The target was a DUF4298 domain-containing protein from Neobacillus, and the sequence used may represent a single domain of it.

Target sequence: MEQIIQFDNQLMEKILILEEECQKLSEQFKLQFQTEFQQGQSLSIDVVRLRKGKEASSDDLFEEDYESFIEIGLEHDGEYFPNGYIPLWKCKCEWLQKTGYLTCREIDDIKKTLTALLNEMVEDYGQETP

The starting design was an 85-residue minibinder: GKSNLELLLENLKPYLEDRSKEEIAMLKAIAKDFADYMDEHGVNTLTFKEMKEIYEKQKKEFPGVMTPKEVFHIMAPVLHAVANQ

The two are predicted to dock like this:
Amino acid sequence: MEQIIQFDNQLMEKILILEEECQKLSEQFKLQFQTEFQQGQSLSIDVVRLRKGKEASSDDLFEEDYESFIEIGLEHDGEYFPNGYIPLWKCKCEWLQKTGYLTCREIDDIKKTLTALLNEMVEDYGQETP
Amino acid sequence: GKSNLELLLENLKPYLEDRSKEEIAMLKAIAKDFADYMDEHGVNTLTFKEMKEIYEKQKKEFPGVMTPKEVFHIMAPVLHAVANQ
């Protein structure tokens, strides 16, 4: 994660584009990998936006304790568990100063990380047949 | 420096605002179990499988208080922060 102390409109736009691109990528990977799992297993891949652990929107991206990340999870036997976490952006306030943490990963690196996590999940869950 | 438990509790603090006493107790109990695991194994993080095992243990003591999604939305960022300090 890259540390950022200067919050401007260029940074805001960069974060918004990153989150949107990651959401599109998440939807693509969900469709691609869902068929690798059995019936009764539901894959979820989303960009999650939180502030202090509670739902937030991109309008809050410069607010204290805002964070966004890609979450990968699987619903199995009616219960959902997250299985992956890829941080994108985080805003903190320390000593009355806002500090941002932005992923250093390019989209291609995020794709490689998603692929690795999903292949591991398929190996762990997707091969179980009676 | 700081112990694994001190680091976990410091990073957990913002997430405890506007939460019930039961939710706070559950999250702190999970954080303590994470720290104990990290100390015992000499590691600075947990896998999602290890987090799931601890959640399932603490769910028995705190039934119906928080879902896995709610807990891991907090604890995955907290663990990431601790691992990168």
């Amino acid at each position: 994660m890259e540390q950022i102390i200067q919050f401007d409109n260029q940074l805001m736009e960069k974060i918004l584009i990153l989150e949107e691109e990651c959401q599109k990528l998440s939807e693509q990977f969900k469709l691609q990998f869902q068929t690798e799992f059995q019936q009764g297993q539901s894959l979820s891949i989303d960009v999650v936006r939180l502030r202090k652990g509670k739902e937030a929107s991109s309008d809050d991206l410069f607010e204290e304790d805002y964070e966004s990340f890609i979450e990968i999870g699987l619903e199995h036997d009616g219960e959902y568990f997250p299985n992956g976490y890829i941080p994108l952006w985080k805003c903190k306030c320390e000593w009355l100063q806002k500090t941002g943490y932005l992923t250093c990963r390019e989209i291609d690196d995020i794709k490689k990380t998603l692929t690795a996590l999903l292949n591991e999940m398929v190996e762990d869950y997707g091969q179980e047949t009676p | 420096g700081k112990s694994n438990l001190e680091l976990l509790l410091e990073n957990l603090k913002p997430y405890l605002e506007d939460r019930s006493k039961e939710e706070i107790a559950m999250l702190k109990a999970i954080a303590k179990d994470f720290a104990d695991y990290m100390d015992e194994h000499g590691v600075n993080t947990l896998t999602f499988k290890e987090m799931k095992e601890i959640y399932e243990k603490q769910k028995k003591e705190f039934p119906g208080v928080m879902t896995p999604k709610e807990v891991f939305h907090i604890m995955a960022p907290v663990l990431h922060a601790v691992a990168n300090q």

The site lay mainly on the target's strands, where Leu50, Phe81, Pro82 and Tyr85 offered nonpolar surface beside the acidic Glu67, Glu71 and Glu79. It extended onto a target loop running from Lys52 to Lys54. Binder helices 3 and 4 covered the strands, while the end of helix 1 and the residues after it met that loop.

All structures and outcomes here came from structure prediction, not measurement, and real binding may differ. Each mutant was made from, and compared with, the best design up to that point, called the working design.

## Mutant 1: E17D

E17D, in the binder loop after helix 1, left the ranking about the same. Glu17 had packed against target Lys52 and formed a salt bridge with it. The shorter aspartate kept only the salt bridge, suggesting that the packing mattered little. Glu17 was retained.

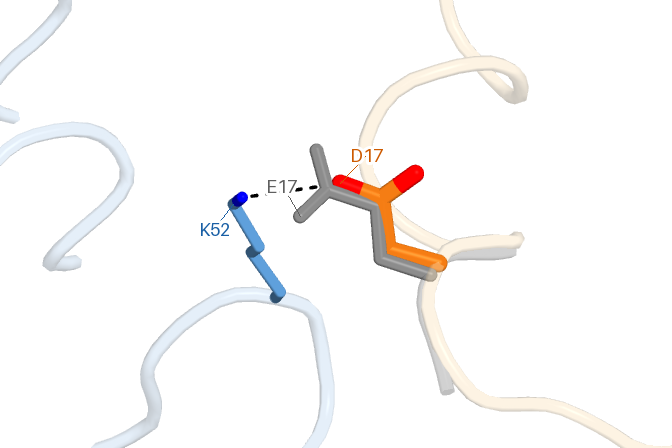
E17D beside target Lys52, with the old side chain in gray, the new one in orange and target residues in blue. In every panel, a dashed line is a polar contact in that particular model; the text goes by what most predictions agree on, which may be fewer bonds.

## Mutant 2: H73Y

With H73Y in helix 4, predicted affinity was lower. His73 had rested on target Leu50 and hydrogen-bonded to target Glu71. Tyrosine packed against target Val48, Leu50 and Glu71 but made no such bond, and the added bulk apparently did not compensate. Binder Pro68 also lost contact with target Glu79. The mutation was dropped.

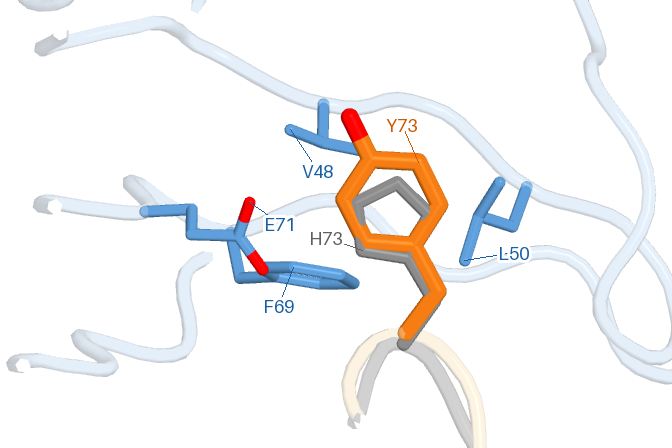
H73Y with target Val48, Leu50, Phe69 and Glu71.

## Mutant 3: P14E

P14E, in helix 1, made no appreciable difference to the ranking. Pro14 had only grazed target Lys52 and Asp65. Glutamate packed against target Asp65 and formed a salt bridge with target Lys90, but its charge sat near the acidic Asp65 and Glu67, so attraction and repulsion may have cancelled. Proline stayed.

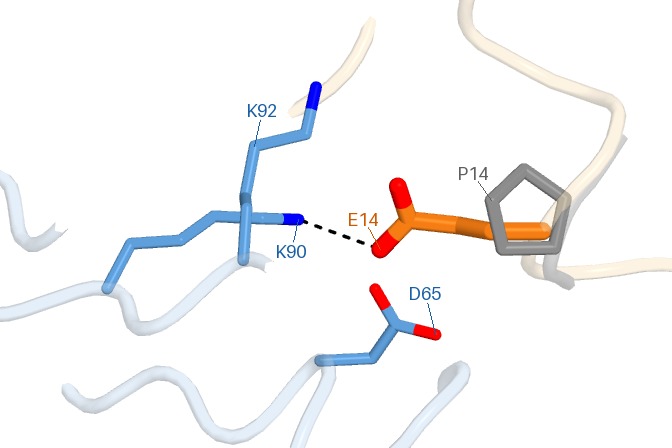
P14E with target Asp65, Lys90 and Lys92.

## Mutant 4: R19L

The loop mutation R19L was predicted to diminish binding. Arg19 had lightly brushed target Lys52, Gly53 and Lys54, whereas leucine found no stable contact, and binder Glu17 stopped packing against target Lys52. Arginine may have helped position the binder loop, although such faint contacts left the cause uncertain. Arg19 was kept.

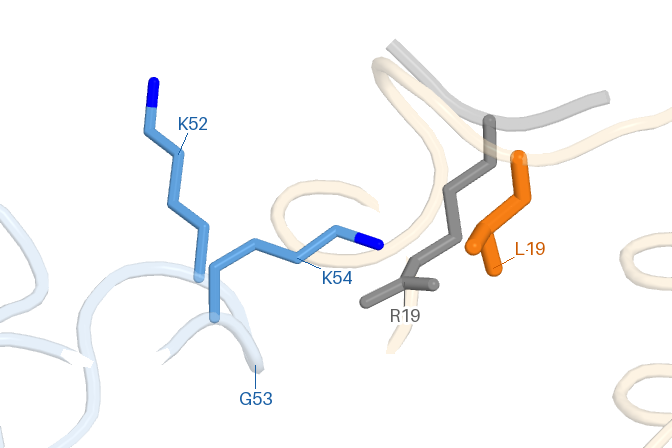
R19L with target Lys52, Gly53 and Lys54.

## Mutant 5: P14M

The helix 1 mutant P14M ranked about level with the working design. Methionine turned proline's glancing contact with target Asp65 into packing, and binder Glu56 gained contact with target Phe81. A nonpolar chain probably had little to gain against a charged aspartate, and it was not adopted.

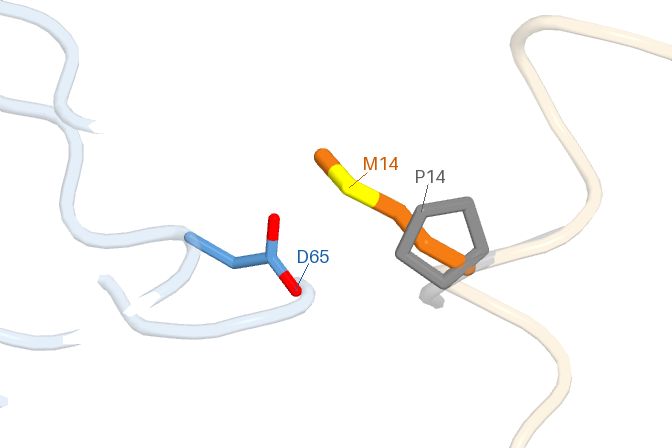
P14M beside target Asp65.

## Mutant 6: P77T

P77T, in helix 4, ranked far worse. Pro77 had packed against target Glu67 and Tyr85. Threonine hydrogen-bonded to Glu67 but lost both packing contacts. Nearby, binder His80 came away from target Pro87, while binder His73 gained packing on target Val48, Phe69 and Glu71. Proline's compact ring, and the kink it tends to put in a helix, may have been needed to seat this segment. It remained in place.

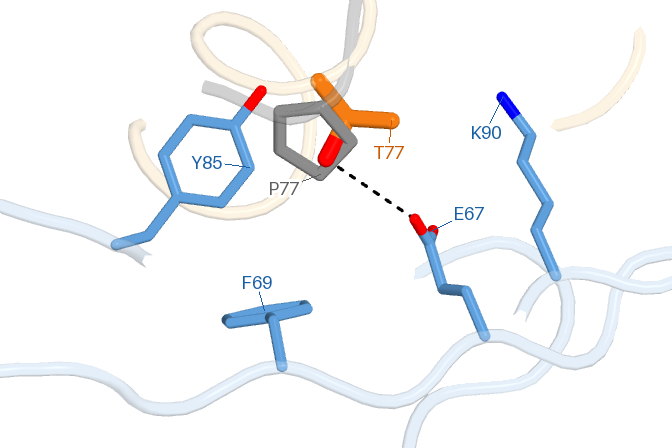
P77T with target Glu67, Phe69, Tyr85 and Lys90.

## Mutant 7: K52L

Predicted affinity was essentially unchanged by K52L in binder helix 3. Both lysine and leucine packed against target Phe81, so lysine's hydrocarbon stem seemed to serve as well as a fully nonpolar side chain. Binder Tyr55 lost its contact with that ring in the mutant. The lysine was retained.

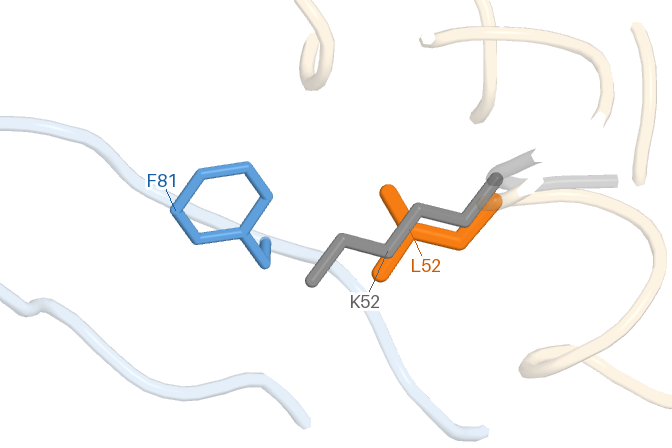
Binder mutation K52L beside target Phe81.

## Mutant 8: P14K

Introducing P14K into helix 1 lowered predicted affinity. Where proline had hardly met target Asp65, lysine packed against it and formed a salt bridge. Binder Glu56 gained contact with target Phe81, while binder Glu17 lost its packing on target Lys52. These contacts did not clearly explain the decline, since E17D had shed the same packing harmlessly. The mutation was discarded.

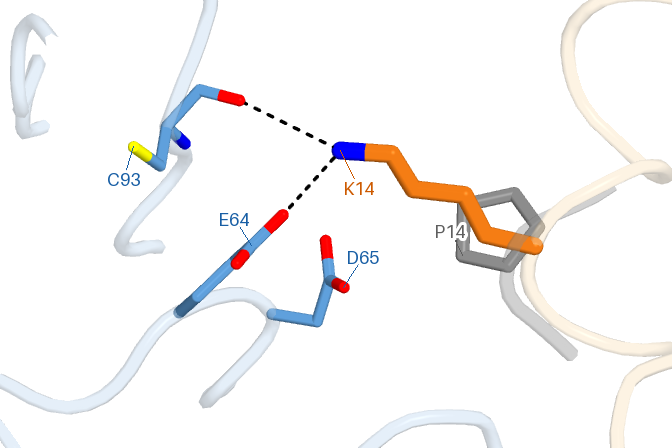
P14K with target Glu64, Asp65 and Cys93.

## Mutant 9: D18W

D18W, in the loop after helix 1, had little effect on the ranking. Asp18 had been linked to target Lys54 by a backbone hydrogen bond. Tryptophan instead lay against target Lys52 and Lys54, whose long side chains can accommodate an aromatic ring. The exchange appeared roughly even, and Asp18 stayed.

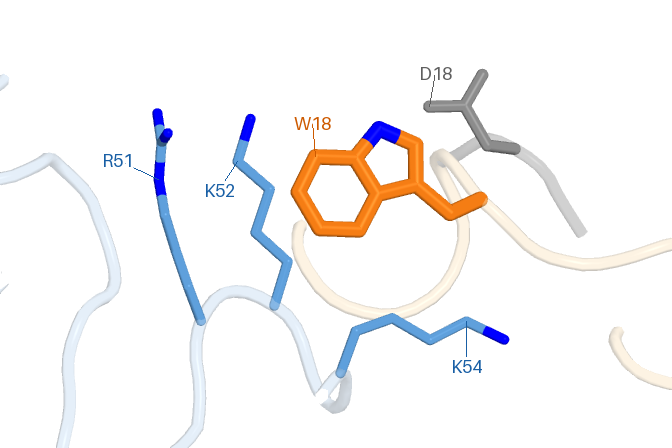
D18W with target Arg51, Lys52 and Lys54.

## Mutant 10: R19Q

The R19Q mutant ranked worse. Of the target loop residues that arginine had skimmed, glutamine kept only a faint contact with Lys54, and binder Glu17 again lost its packing on target Lys52. With both a polar and a nonpolar replacement faring worse, arginine's reach or charge seemed useful in this binder loop, and it was kept.

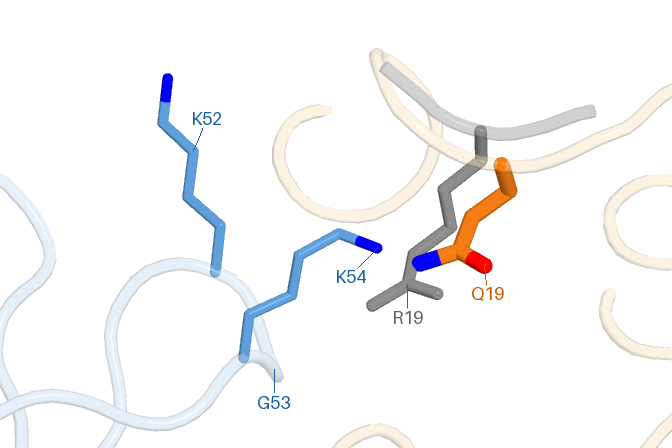
R19Q with target Lys52, Gly53 and Lys54.

## Mutant 11: H80Y

H80Y, in helix 4, was predicted to boost binding. His80 had packed against target Tyr85 and Pro87. Tyrosine preserved that packing and also reached target Met1, so the larger ring plausibly covered more nonpolar surface. Binder Pro68 lost contact with target Glu79, as it had in many neutral and poorer mutants, making that loss a poor guide to outcome. H80Y entered the working design.

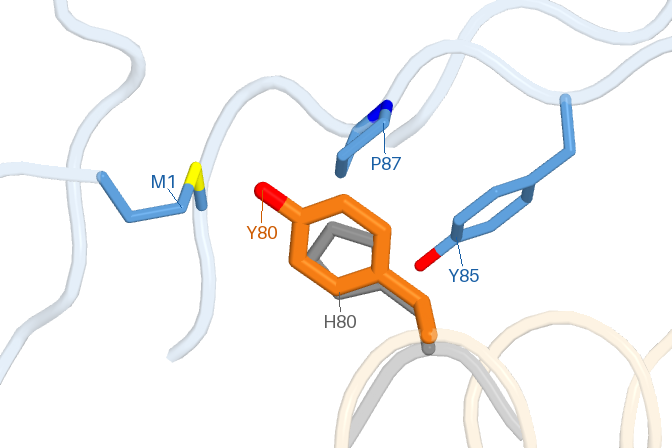
H80Y with target Met1, Tyr85 and Pro87.

## Mutant 12: Y15E

With Y15E in helix 1, predicted affinity was much lower. In the working design, Tyr15 packed against target Lys52, Gly53 and Glu67 and hydrogen-bonded to target Glu67 and Lys90. Glutamate held only Gly53, through packing and a hydrogen bond to its backbone, and brought a negative charge close to Glu67. Binder Glu17 also lost its salt bridge to target Lys52. Removing the ring and adding repulsion probably both contributed, and Tyr15 was retained.

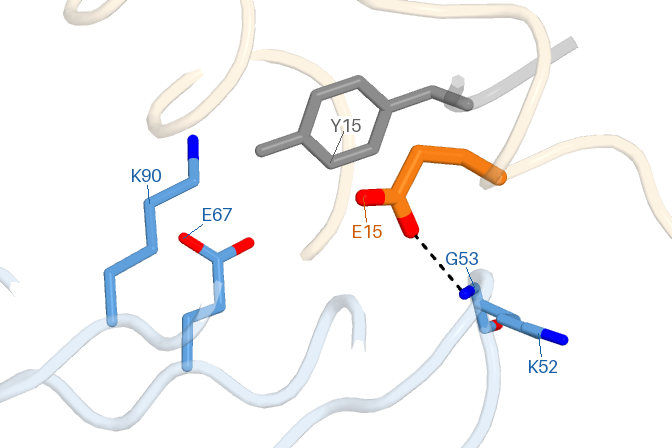
Y15E with target Lys52, Gly53, Glu67 and Lys90.

## Mutant 13: H73N

The helix 4 mutant H73N ranked better. Like histidine, asparagine packed against target Leu50 and hydrogen-bonded to target Glu71, and it added contact with target Phe69. Binder Lys69 also gained a salt bridge to Glu71. Taken with H73Y, this suggested that the position suited a small side chain able to keep the hydrogen bond. H73N joined H80Y in the working design.

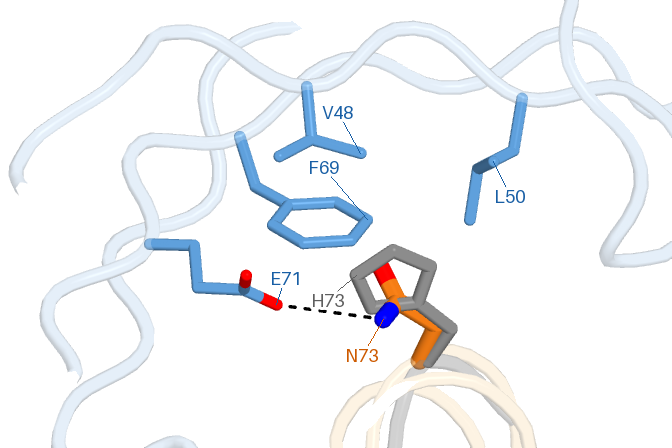
H73N with target Val48, Leu50, Phe69 and Glu71.

## Mutant 14: E17W

E17W left predicted affinity about where it was. Tryptophan at this loop position kept glutamate's packing on target Lys52 but gave up the salt bridge. Binder Arg19 also lost a hydrogen bond that it made to the backbone of that lysine in the working design. Alongside E17D, this implied that either packing or charge pairing sufficed at position 17. Glu17 stayed.

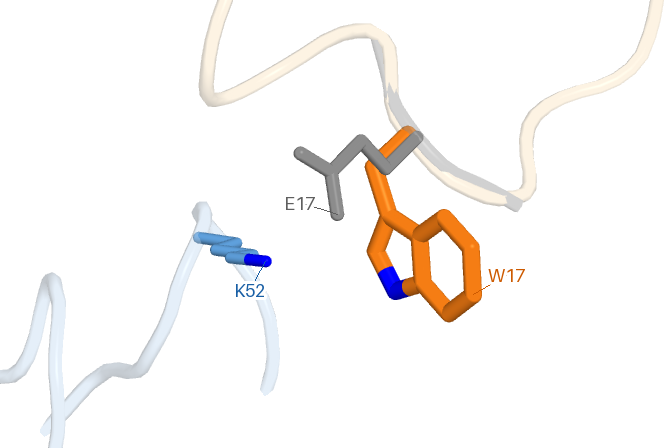
E17W beside target Lys52.

## Mutant 15: Y80D

Y80D, in binder helix 4, ranked much like the working design. Aspartate kept tyrosine's contact with target Tyr85, lost target Met1 and Pro87, and formed a salt bridge with target Lys90. Binder Arg19 again lost its bond to the target backbone. The new charge pair may have offset the lost packing, so an aromatic ring was not the only option. Binder Tyr80 was carried forward.

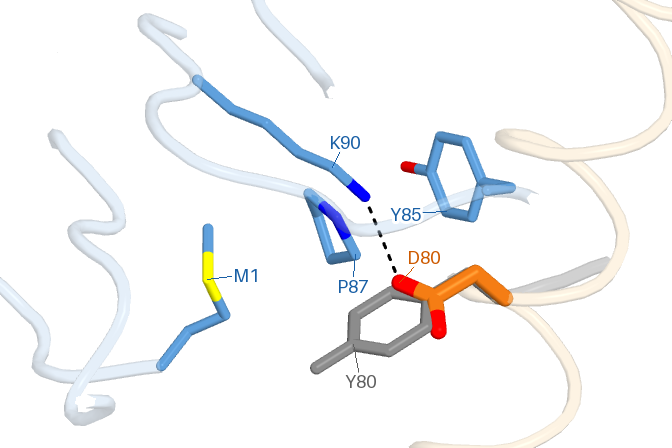
Binder mutation Y80D with target Met1, Tyr85, Pro87 and Lys90.

## Mutant 16: P77L

P77L, in helix 4, was predicted to weaken binding. Leucine kept proline's packing on target Glu67 and Tyr85 and added target Phe69, while binder Phe72 and Asn73 gained hydrogen bonds to Tyr85. However, packing was lost between binder Tyr15 and target Glu67, binder Asn73 and target Phe69, and binder Tyr80 and target Met1. As with threonine, replacing proline seemed to disturb the fit of its neighbors, and Pro77 was kept.

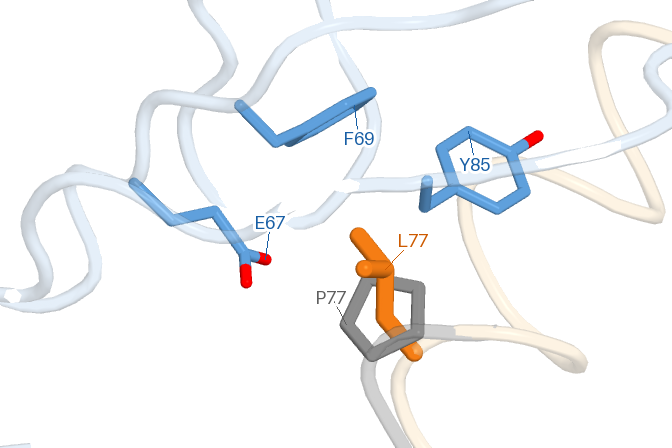
P77L with target Glu67, Phe69 and Tyr85.

## The final design

The best design overall carried H73N/H80Y. It ranked far better than the starting design, and its interface was predicted with confidence.

Final sequence: GKSNLELLLENLKPYLEDRSKEEIAMLKAIAKDFADYMDEHGVNTLTFKEMKEIYEKQKKEFPGVMTPKEVFNIMAPVLYAVANQ

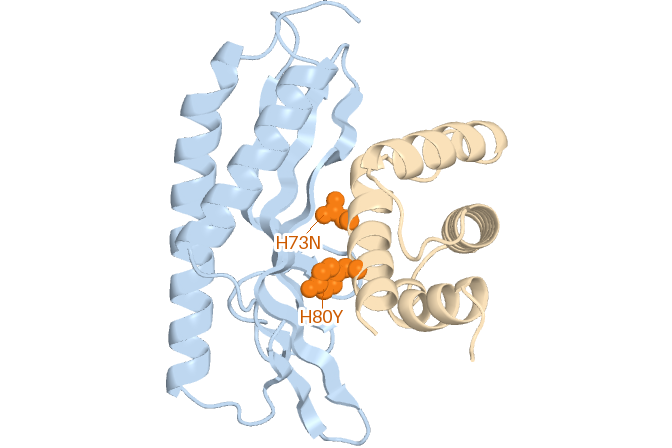
The final complex, with the target in pale blue, the binder in pale orange and the side chains changed by H73N/H80Y as orange spheres.

## What the predictions favored

The modelled interface rested on aromatic and nonpolar packing across the target's strands. Binder Phe48, Tyr55, Pro68, Phe72 and Ala76 covered the stretch from target Phe81 to Tyr85, and binder Lys59 paired with target Glu79, although none of these was mutated.

Among the binder positions tested, the predictions favored tyrosine at 15, to pack against the target loop and hydrogen-bond to target Glu67 and Lys90, and proline at 77, against target Glu67 and Tyr85. Position 73 did best with a small hydrogen-bonding side chain, asparagine, facing target Glu71. Position 80 accepted either tyrosine for packing or aspartate for pairing with target Lys90. Arginine was preferred at 19, while binder positions 17, 18 and 52 tolerated the replacements tried.

The predictions argued most strongly against glutamate at binder position 15 and threonine at 77, and also against leucine at 77, tyrosine at 73, lysine at 14, and leucine or glutamine at 19. A new salt bridge or hydrogen bond was not enough by itself. The mutations that raised predicted affinity preserved their position's existing contacts while adding to them.